# Nanobody mutations against a DUF488 domain-containing protein

The target is a DUF488 domain-containing protein from Alphaproteobacteria.

Target sequence: MATIGYEKSSLEDFIATLLTSQVQVLVDVRQLPLSRRKGFSKRALGEALNDAGIEYVHLKGLGDPKEGRDAAKAGNHGEFLRIFAAHMKTKEFKAAIERVIPFAEGKKSCLMCYERDPEKCHRKLVGEALSGIIGANIKHLDVPNGRATSGARNKTRKISGSSEGLATGR

Starting nanobody, numbered sequentially along the chain: QVQLQESGGGLVQAGGSLRLSCAVSGITVSSVHMYWYRQAPGKQRELVAIIAMGGIIVYADSAKGRFTISRDNTKNTVYLQMDNLKPEDTAVYYCNALLNLRDYWGQGTQVTVSS

Predicted complex (target, then binder):
Amino acid sequence: MATIGYEKSSLEDFIATLLTSQVQVLVDVRQLPLSRRKGFSKRALGEALNDAGIEYVHLKGLGDPKEGRDAAKAGNHGEFLRIFAAHMKTKEFKAAIERVIPFAEGKKSCLMCYERDPEKCHRKLVGEALSGIIGANIKHLDVPNGRATSGARNKTRKISGSSEGLATGR
Amino acid sequence: QVQLQESGGGLVQAGGSLRLSCAVSGITVSSVHMYWYRQAPGKQRELVAIIAMGGIIVYADSAKGRFTISRDNTKNTVYLQMDNLKPEDTAVYYCNALLNLRDYWGQGTQVTVSS
């Protein structure tokens, strides 16, 4: 079981990292699978992964609720943890966990959200919950900067001038 | 039964070329991601190249610009063309596939590059 964040990554480097780690299924745990970072919104990401032979699944129920995302934006990590812990007890979360178990038991799976640092992201808590159910170790992947071949682009440039994107990651 | 069989290794002088082959049975080479690894004496096994199920190719930094991975679906075979070989490329080369959490490895083929 692995986890990954796409913060400041090109889609090319992100996919290369998944392939290098032999990931067969990417599980998108964003509540809102939208991003101003090119290629990381649900439809575009799913198409790019399919072209690479990586299965894409989005499970909204594993996402960080609005209140948790707001707490994280405010720098209140303790409040985020409290809110997400409460979410993990809901029927929505438990149903979503039940849907991911077959992937995690049958294929090399990776949980995905925005933040590069798993300590900043709910995906660590989701991974720990799955590890407790299926007995798998968790490996947090890091996307190397500039791993892309000749096409290394300015991955942080935004069309609208905002930072990493609208309504991202959680 | 999935089986991988490497061939094409040998002794070659620096600057030379070799083409390695990985003959695959029990699965179709385009239905899985296929990997080349190498292991030099006293060192850990390291990634060389990937050809993904969908055709995307990834190279390790040590291989970029010198090595080319390809596959032939009609022969069910993956190739590693190695050009401009250096003594540090001396290793046993392995092909690998992951299917349903099971790693399949070939027996390896020795590549020796003399200076």

All structures and binding changes described here are computed predictions, not experimental observations.

## The CDR3 and CDR2 loops

Following mutation of the binder's leucine 101 to lysine, the complex shows greatly improved predicted binding. This CDR3 leucine rests against target Gly106, Lys107 and Lys108. Lysine keeps those contacts, adds one with target Glu105, and hydrogen bonds to the backbone of target Ala104 and Glu105. These residues end a helix, where exposed carbonyls probably suit a long, positively charged donor. This candidate becomes the baseline, the best design so far, on which further mutations are made.

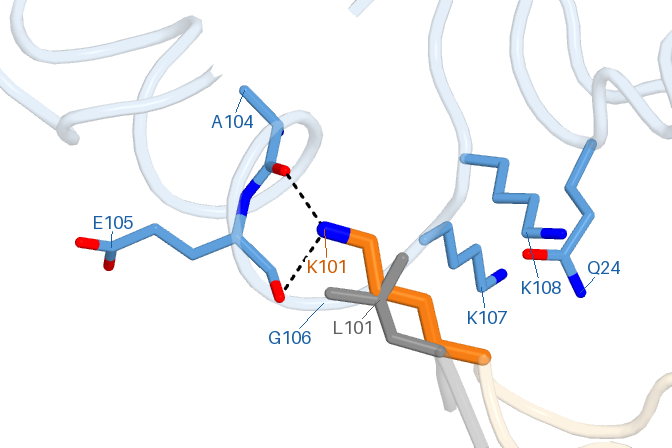
Leucine 101 to lysine, with the old side chain in gray, the new one in orange, and target Gln24 and Ala104 to Lys108 in blue. The close-ups each come from a single predicted structure, whose polar contacts are dashed; the description keeps to bonds found in a majority of the models.

Changing isoleucine 57 to proline and tyrosine 59 to phenylalanine, both in CDR2, enhances predicted affinity. Ile57 only grazes target Thr149 and Ser150, whereas Pro57 forms a backbone hydrogen bond to Thr149. Both aromatic rings at position 59 lie against that same threonine. Proline may steady the backbone, but the gain cannot be assigned to either mutation alone. Both enter the baseline.

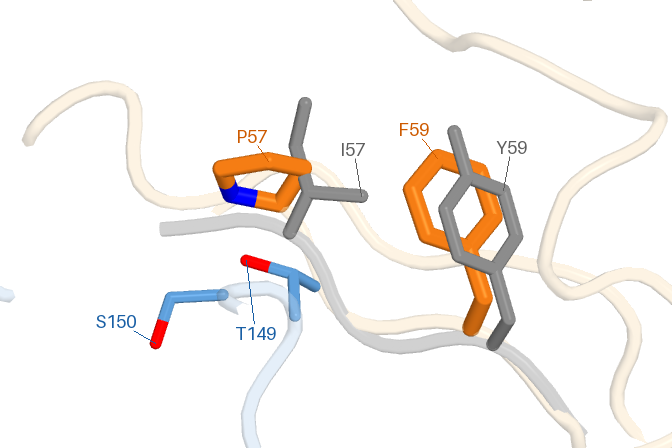
Isoleucine 57 to proline and tyrosine 59 to phenylalanine, beside target Thr149 and Ser150.

With methionine 53 changed to leucine, modelled binding is greatly reduced. Both CDR2 side chains touch target Gly53, so the contacts do not explain the loss. A flexible, unbranched methionine may settle more closely over the glycine backbone than leucine can. Met53 stays.

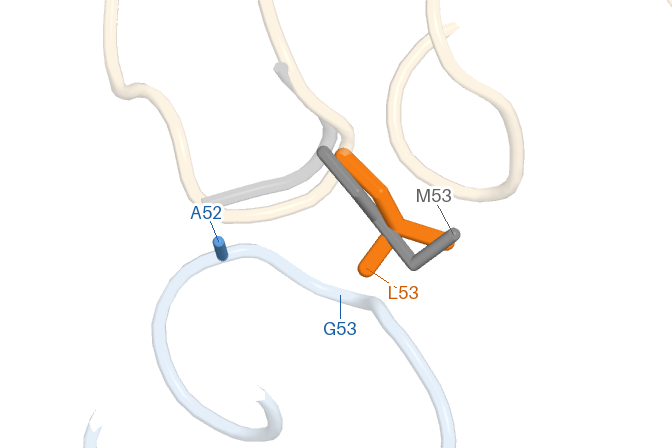
Methionine 53 to leucine, near target Ala52 and Gly53.

Expected affinity after mutation of asparagine 100 to aspartate stands below that of the baseline. In CDR3, Asn100 brushes target Gln24, Gly106 and Lys107, and aspartate retains only the first two light contacts. One possible cost is placing a negative charge near backbone carbonyls without gaining a partner for it. The mutation is dropped.

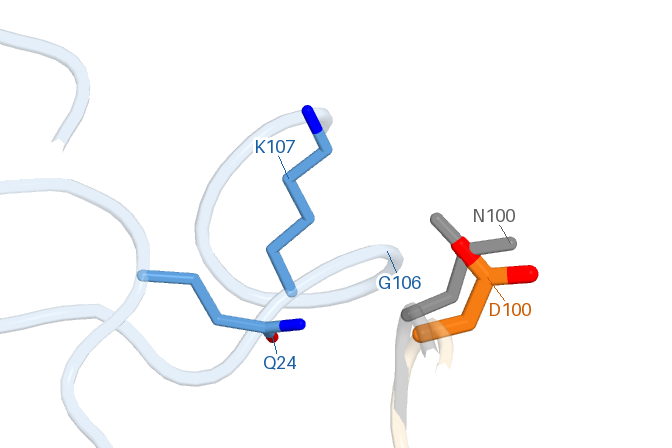
Asparagine 100 to aspartate, with target Gln24, Gly106 and Lys107.

## Around target Leu19 and Gln24

The model places the candidate combining histidine 33 to proline with tyrosine 35 to histidine far below the baseline. In CDR1, His33 lies against target Leu19 and Gly53 and here also hydrogen bonds to the Gly53 backbone. Tyr35 hydrogen bonds to the backbone of target Leu19 and touches Leu19 and Gln22. The double mutant cannot be positioned reliably on the target. Proline lacks a donor and histidine is shorter than tyrosine, so either could be responsible. Neither is kept.

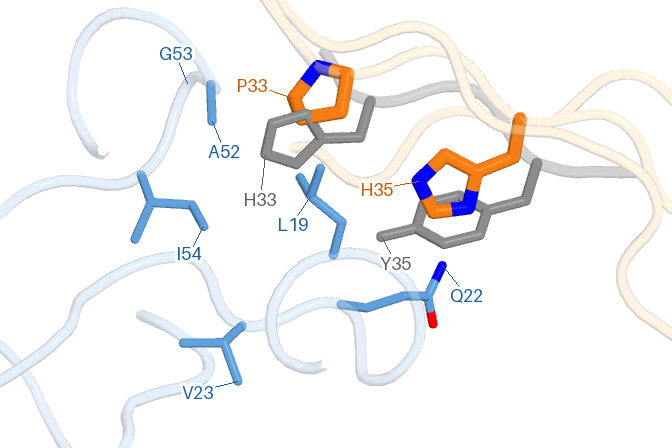
Histidine 33 to proline and tyrosine 35 to histidine, with target Leu19, Gln22 and Gly53.

The predicted outcome of changing isoleucine 56 to tyrosine is a loss of binding. This CDR2 isoleucine sits against target Ala52, while tyrosine contacts target Leu19 instead. The larger ring appears to give up a compact hydrophobic fit for a less useful one. The baseline retains Ile56.

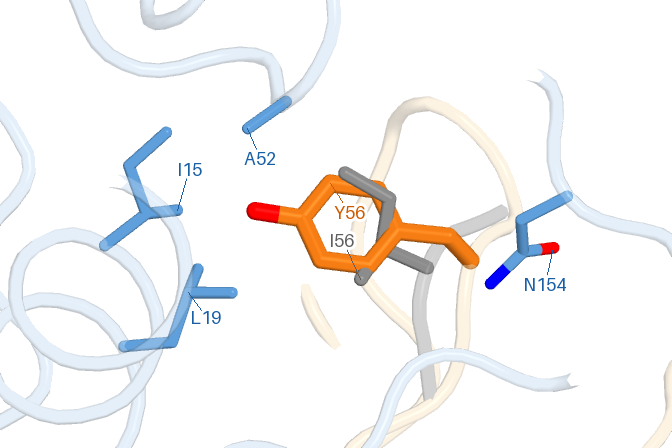
Isoleucine 56 to tyrosine, near target Leu19 and Ala52.

Following mutation of asparagine 100 to glycine, the complex shows improved predicted binding. The glancing contacts of Asn100 with target Gln24, Gly106 and Lys107 give way to a hydrogen bond between the Gly100 backbone and target Gln24. Glycine allows backbone angles that are costly for other residues, and may let CDR3 approach more closely than either asparagine or aspartate does. Gly100 joins the baseline.

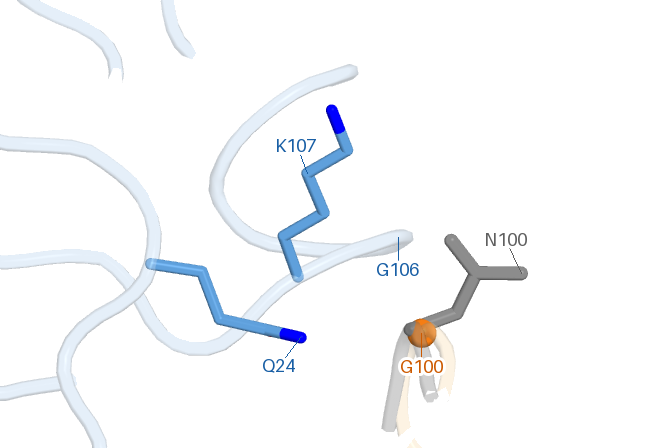
Asparagine 100 to glycine, with target Gln24, Gly106 and Lys107.

The lysine 101 to asparagine substitution sharply reduces modelled affinity. In the current baseline, Lys101 hydrogen bonds to the backbone of target Ala104 and runs along Glu105, Gly106 and Lys107. The asparagine candidate has no dependable bound arrangement. Asparagine can also donate hydrogen bonds, so the loss suggests that reach, positive charge or both matter here. Lys101 remains.

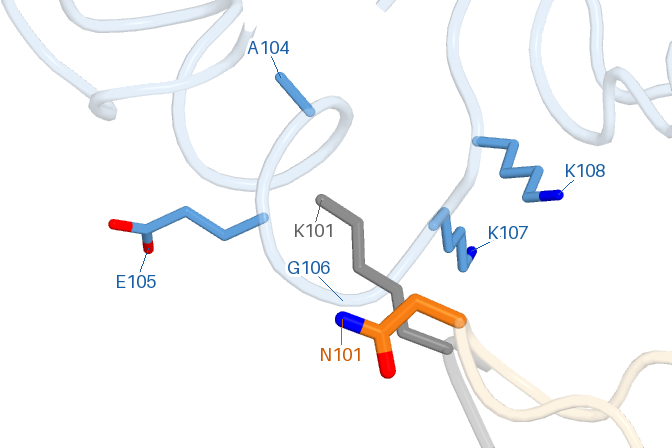
Lysine 101 to asparagine, beside target Ala104 to Lys108.

With isoleucine 50 changed to arginine, predicted binding is greatly reduced. Ile50, in CDR2, nestles against target Leu19 and Thr20 on the side of a helix. The model cannot settle on a placement for the mutant. A long, charged side chain probably fits poorly into this largely nonpolar contact, and the candidate is set aside.

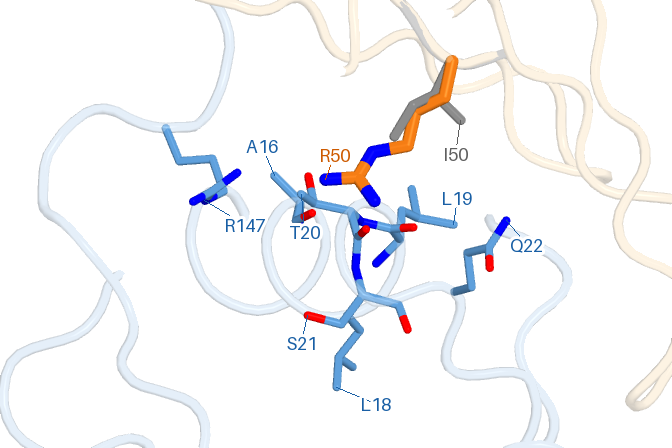
Isoleucine 50 to arginine, laid onto the earlier design's pose, near target Ala16, Leu19 and Thr20.

Expected affinity after changing tyrosine 35 to phenylalanine and leucine 98 to serine stands far below that of the baseline. Phenylalanine lacks the hydroxyl with which Tyr35 bonds to the target's Leu19 backbone. Serine removes most of the CDR3 side chain that leans on target Gln24 and Lys108. How the mutant would sit is uncertain, and the two effects cannot be separated. Both mutations are discarded.

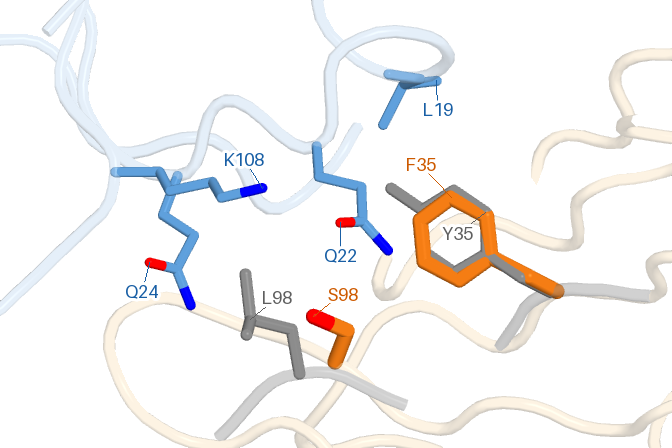
Tyrosine 35 to phenylalanine and leucine 98 to serine, laid onto the earlier design's pose, with target Leu19, Gln22, Gln24 and Lys108.

The model places histidine 33 to tyrosine far below the baseline. His33 fits against target Leu19 and Gly53, but no convincing complex emerges with tyrosine. The ring is still aromatic, so its greater length or the loss of histidine's ring nitrogens may be the difficulty. His33 is retained.

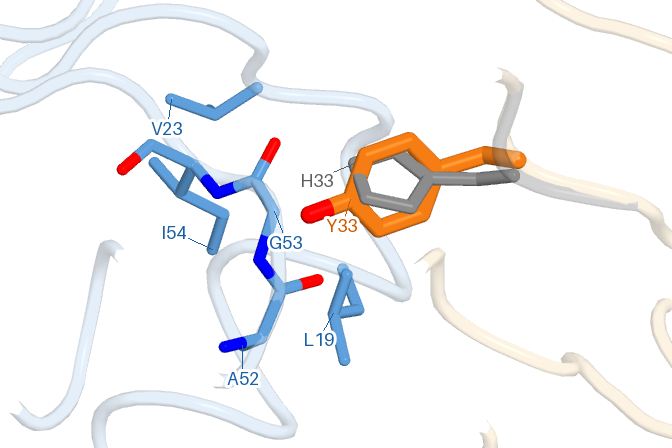
Histidine 33 to tyrosine, laid onto the earlier design's pose, near target Leu19 and Gly53.

## The target's Ala104 to Lys108 segment

The predicted outcome of returning lysine 101 to leucine is a large loss of binding. Leucine again touches target Gly106, Lys107 and Lys108, but the Ala104 hydrogen bond and the Glu105 contact disappear. Nonpolar contact alone seems unable to replace them, even with the other retained mutations present. The baseline keeps lysine.

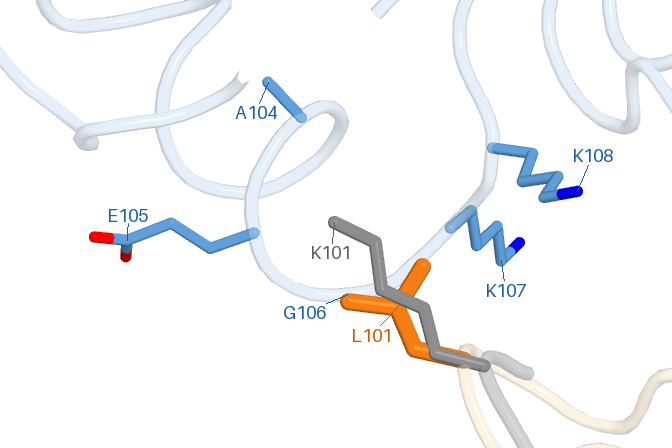
Lysine 101 to leucine, beside target Ala104 to Lys108.

Following mutation of lysine 101 to proline, the complex shows severely impaired predicted binding, and its geometry is no longer well defined. Proline has no donor for the backbone of target Ala104 and little length to lay along Glu105 to Lys107. It may also distort CDR3. Like asparagine and leucine, it lacks a long, charged side chain, and it is not adopted.

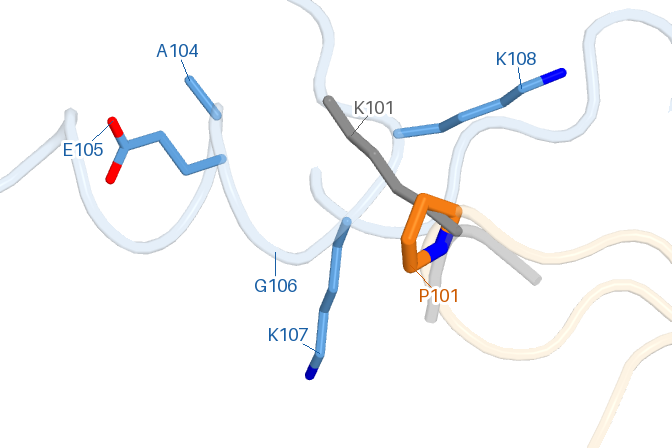
Lysine 101 to proline, laid onto the earlier design's pose, beside target Ala104 to Lys108.

Substituting phenylalanine 59 to tyrosine together with lysine 101 to leucine greatly reduces modelled affinity. Phe59 rests on target Thr149, whereas Tyr59 makes no consistent target contact in this candidate. Leu101 again touches target Gly106 to Lys108 without bonding to Ala104. The leucine mutation causes a large predicted loss by itself, so this result says little about position 59. The baseline is unchanged.

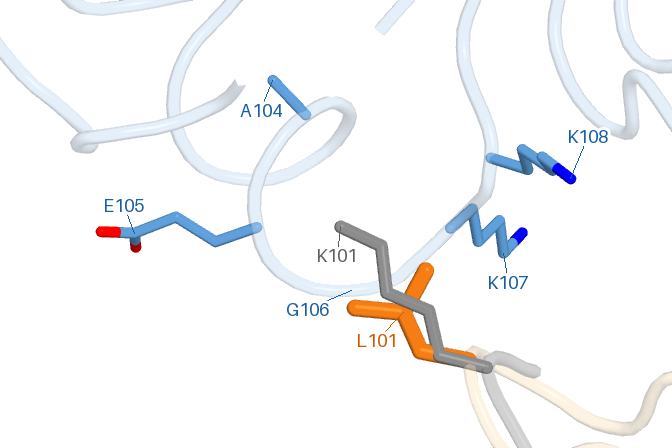
Lysine 101 to leucine, shown with target Ala104 to Lys108.

## The surface from target Leu19 to Gln24

With leucine 98 changed to tyrosine, predicted binding is greatly reduced. Leu98 lies against target Gln24 and Lys108, polar residues whose carbon stems can accommodate an aliphatic neighbor. The tyrosine candidate has no trustworthy placement. Its long, rigid ring may be the wrong shape for this space, and Leu98 stays.

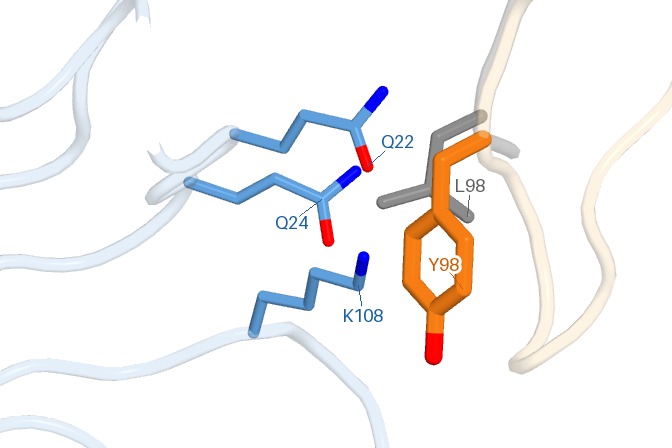
Leucine 98 to tyrosine, with target Gln22, Gln24 and Lys108.

Expected affinity after mutation of tyrosine 35 to arginine stands far below that of the baseline. Tyr35 pairs a ring against target Gln22 with a hydroxyl bonded to the target's Leu19 backbone. Arginine offers donors, but the model finds no reliable complex for it. The site seems to need a rigid ring holding a donor at the proper distance, which also fits the histidine and phenylalanine candidates. Tyr35 is kept.

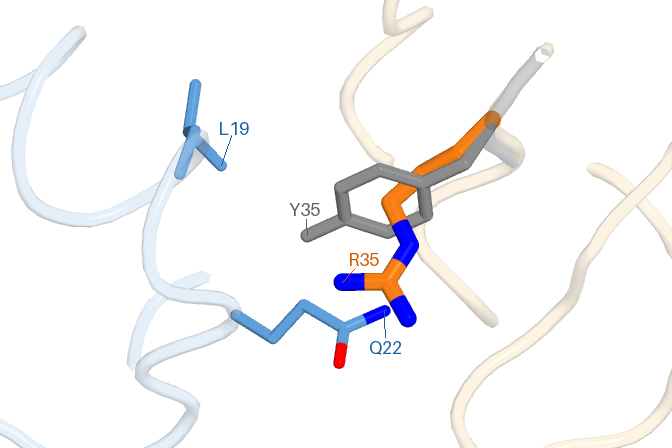
Tyrosine 35 to arginine, laid onto the earlier design's pose, with target Leu19 and Gln22.

The model places tyrosine 35 to arginine combined with asparagine 96 to histidine far below the baseline. Both original residues engage target Gln22: Tyr35 touches it while bonding to the Leu19 backbone, and Asn96 in CDR3 hydrogen bonds to it. The mutant's binding geometry is unresolved. His96 does not rescue Arg35, but its own effect is unknown. Neither is carried forward.

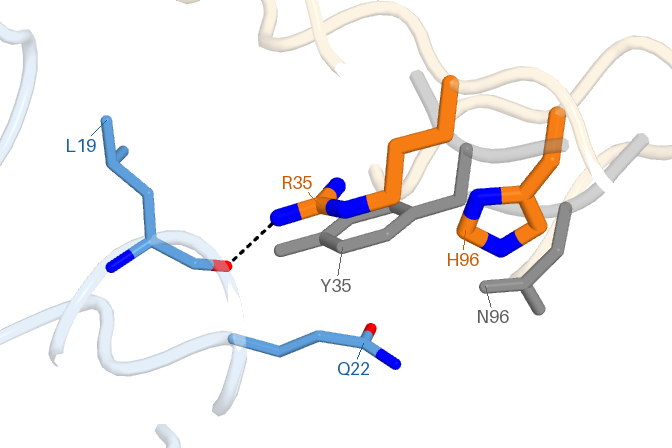
Tyrosine 35 to arginine and asparagine 96 to histidine, near target Leu19 and Gln22.

The predicted outcome of changing histidine 33 to tryptophan is a large loss of binding. No well-defined complex replaces the one in which His33 meets target Leu19 and Gly53. Together with the tyrosine result, this suggests little room for a larger ring. The candidate containing the smaller proline also fares poorly, though with a second mutation, so size may not be the only requirement. His33 stays.

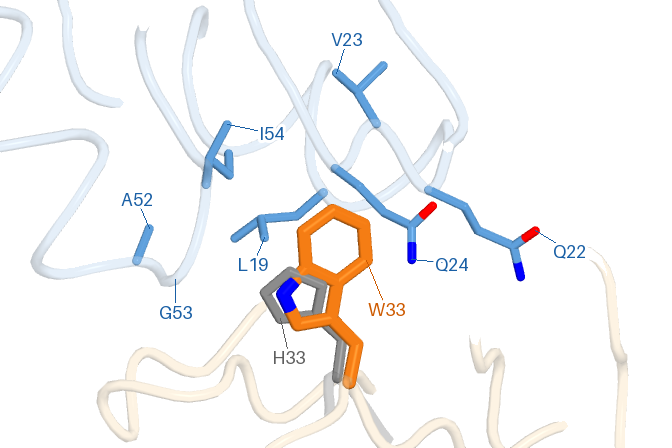
Histidine 33 to tryptophan, near target Leu19, Ala52 and Gly53.

## What the predictions favor at this interface

The best design carries isoleucine 57 to proline, tyrosine 59 to phenylalanine, asparagine 100 to glycine and leucine 101 to lysine. It is predicted to bind far better than the starting nanobody, with a confidently modelled interface.

Final sequence: QVQLQESGGGLVQAGGSLRLSCAVSGITVSSVHMYWYRQAPGKQRELVAIIAMGGIPVFADSAKGRFTISRDNTKNTVYLQMDNLKPEDTAVYYCNALLGKRDYWGQGTQVTVSS

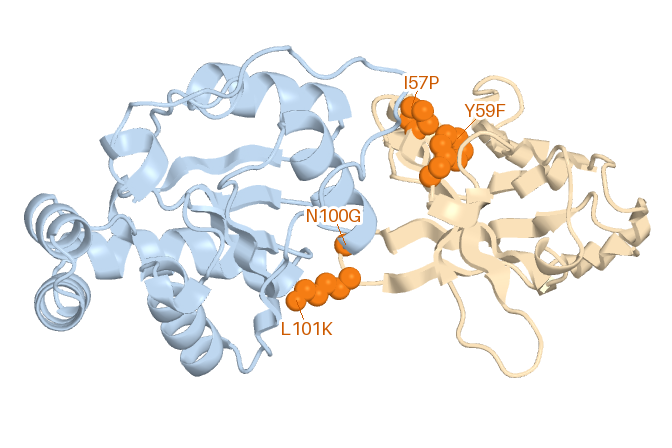
The whole final complex, with the target in pale blue, the binder in pale orange, and side chains that differ from the start as orange spheres.

At the target's Ala16, Leu19 and Thr20, the predictions favor a largely nonpolar cover from binder Leu47, Ile50, Ala52 and Val58, of which only Ile50 is tested. Binder His33 supplies a small ring, and Tyr35 a hydroxyl directed at the target's Leu19 backbone. Beside target Ala52 and Gly53, the binder's flexible Met53 and compact Ile56 are preferred, and its Gly54 adds a backbone hydrogen bond.

In CDR3, the predictions favor a long, positively charged donor at 101 for the target's helix end at Ala104. They also favor glycine at 100 for a backbone bond to target Gln24, and an aliphatic Leu98 against target Gln24 and Lys108, while binder Asn96 bonds to target Gln22. At the periphery, binder Phe59 touches target Thr149, and the untested framework Lys64 bonds to the backbone of target Gly146 and Arg147. Pro57 and Phe59 are supported only as a pair, and the Pro57 hydrogen bond is not evident in the final model.

The predictions argue against larger rings at binder positions 33, 56 and 98, arginine at 35 or 50, leucine at 53, aspartate at 100, and shorter, uncharged residues at 101. Overall, they favor preserving the close fit around target Leu19 and adding hydrogen bonds at its margins.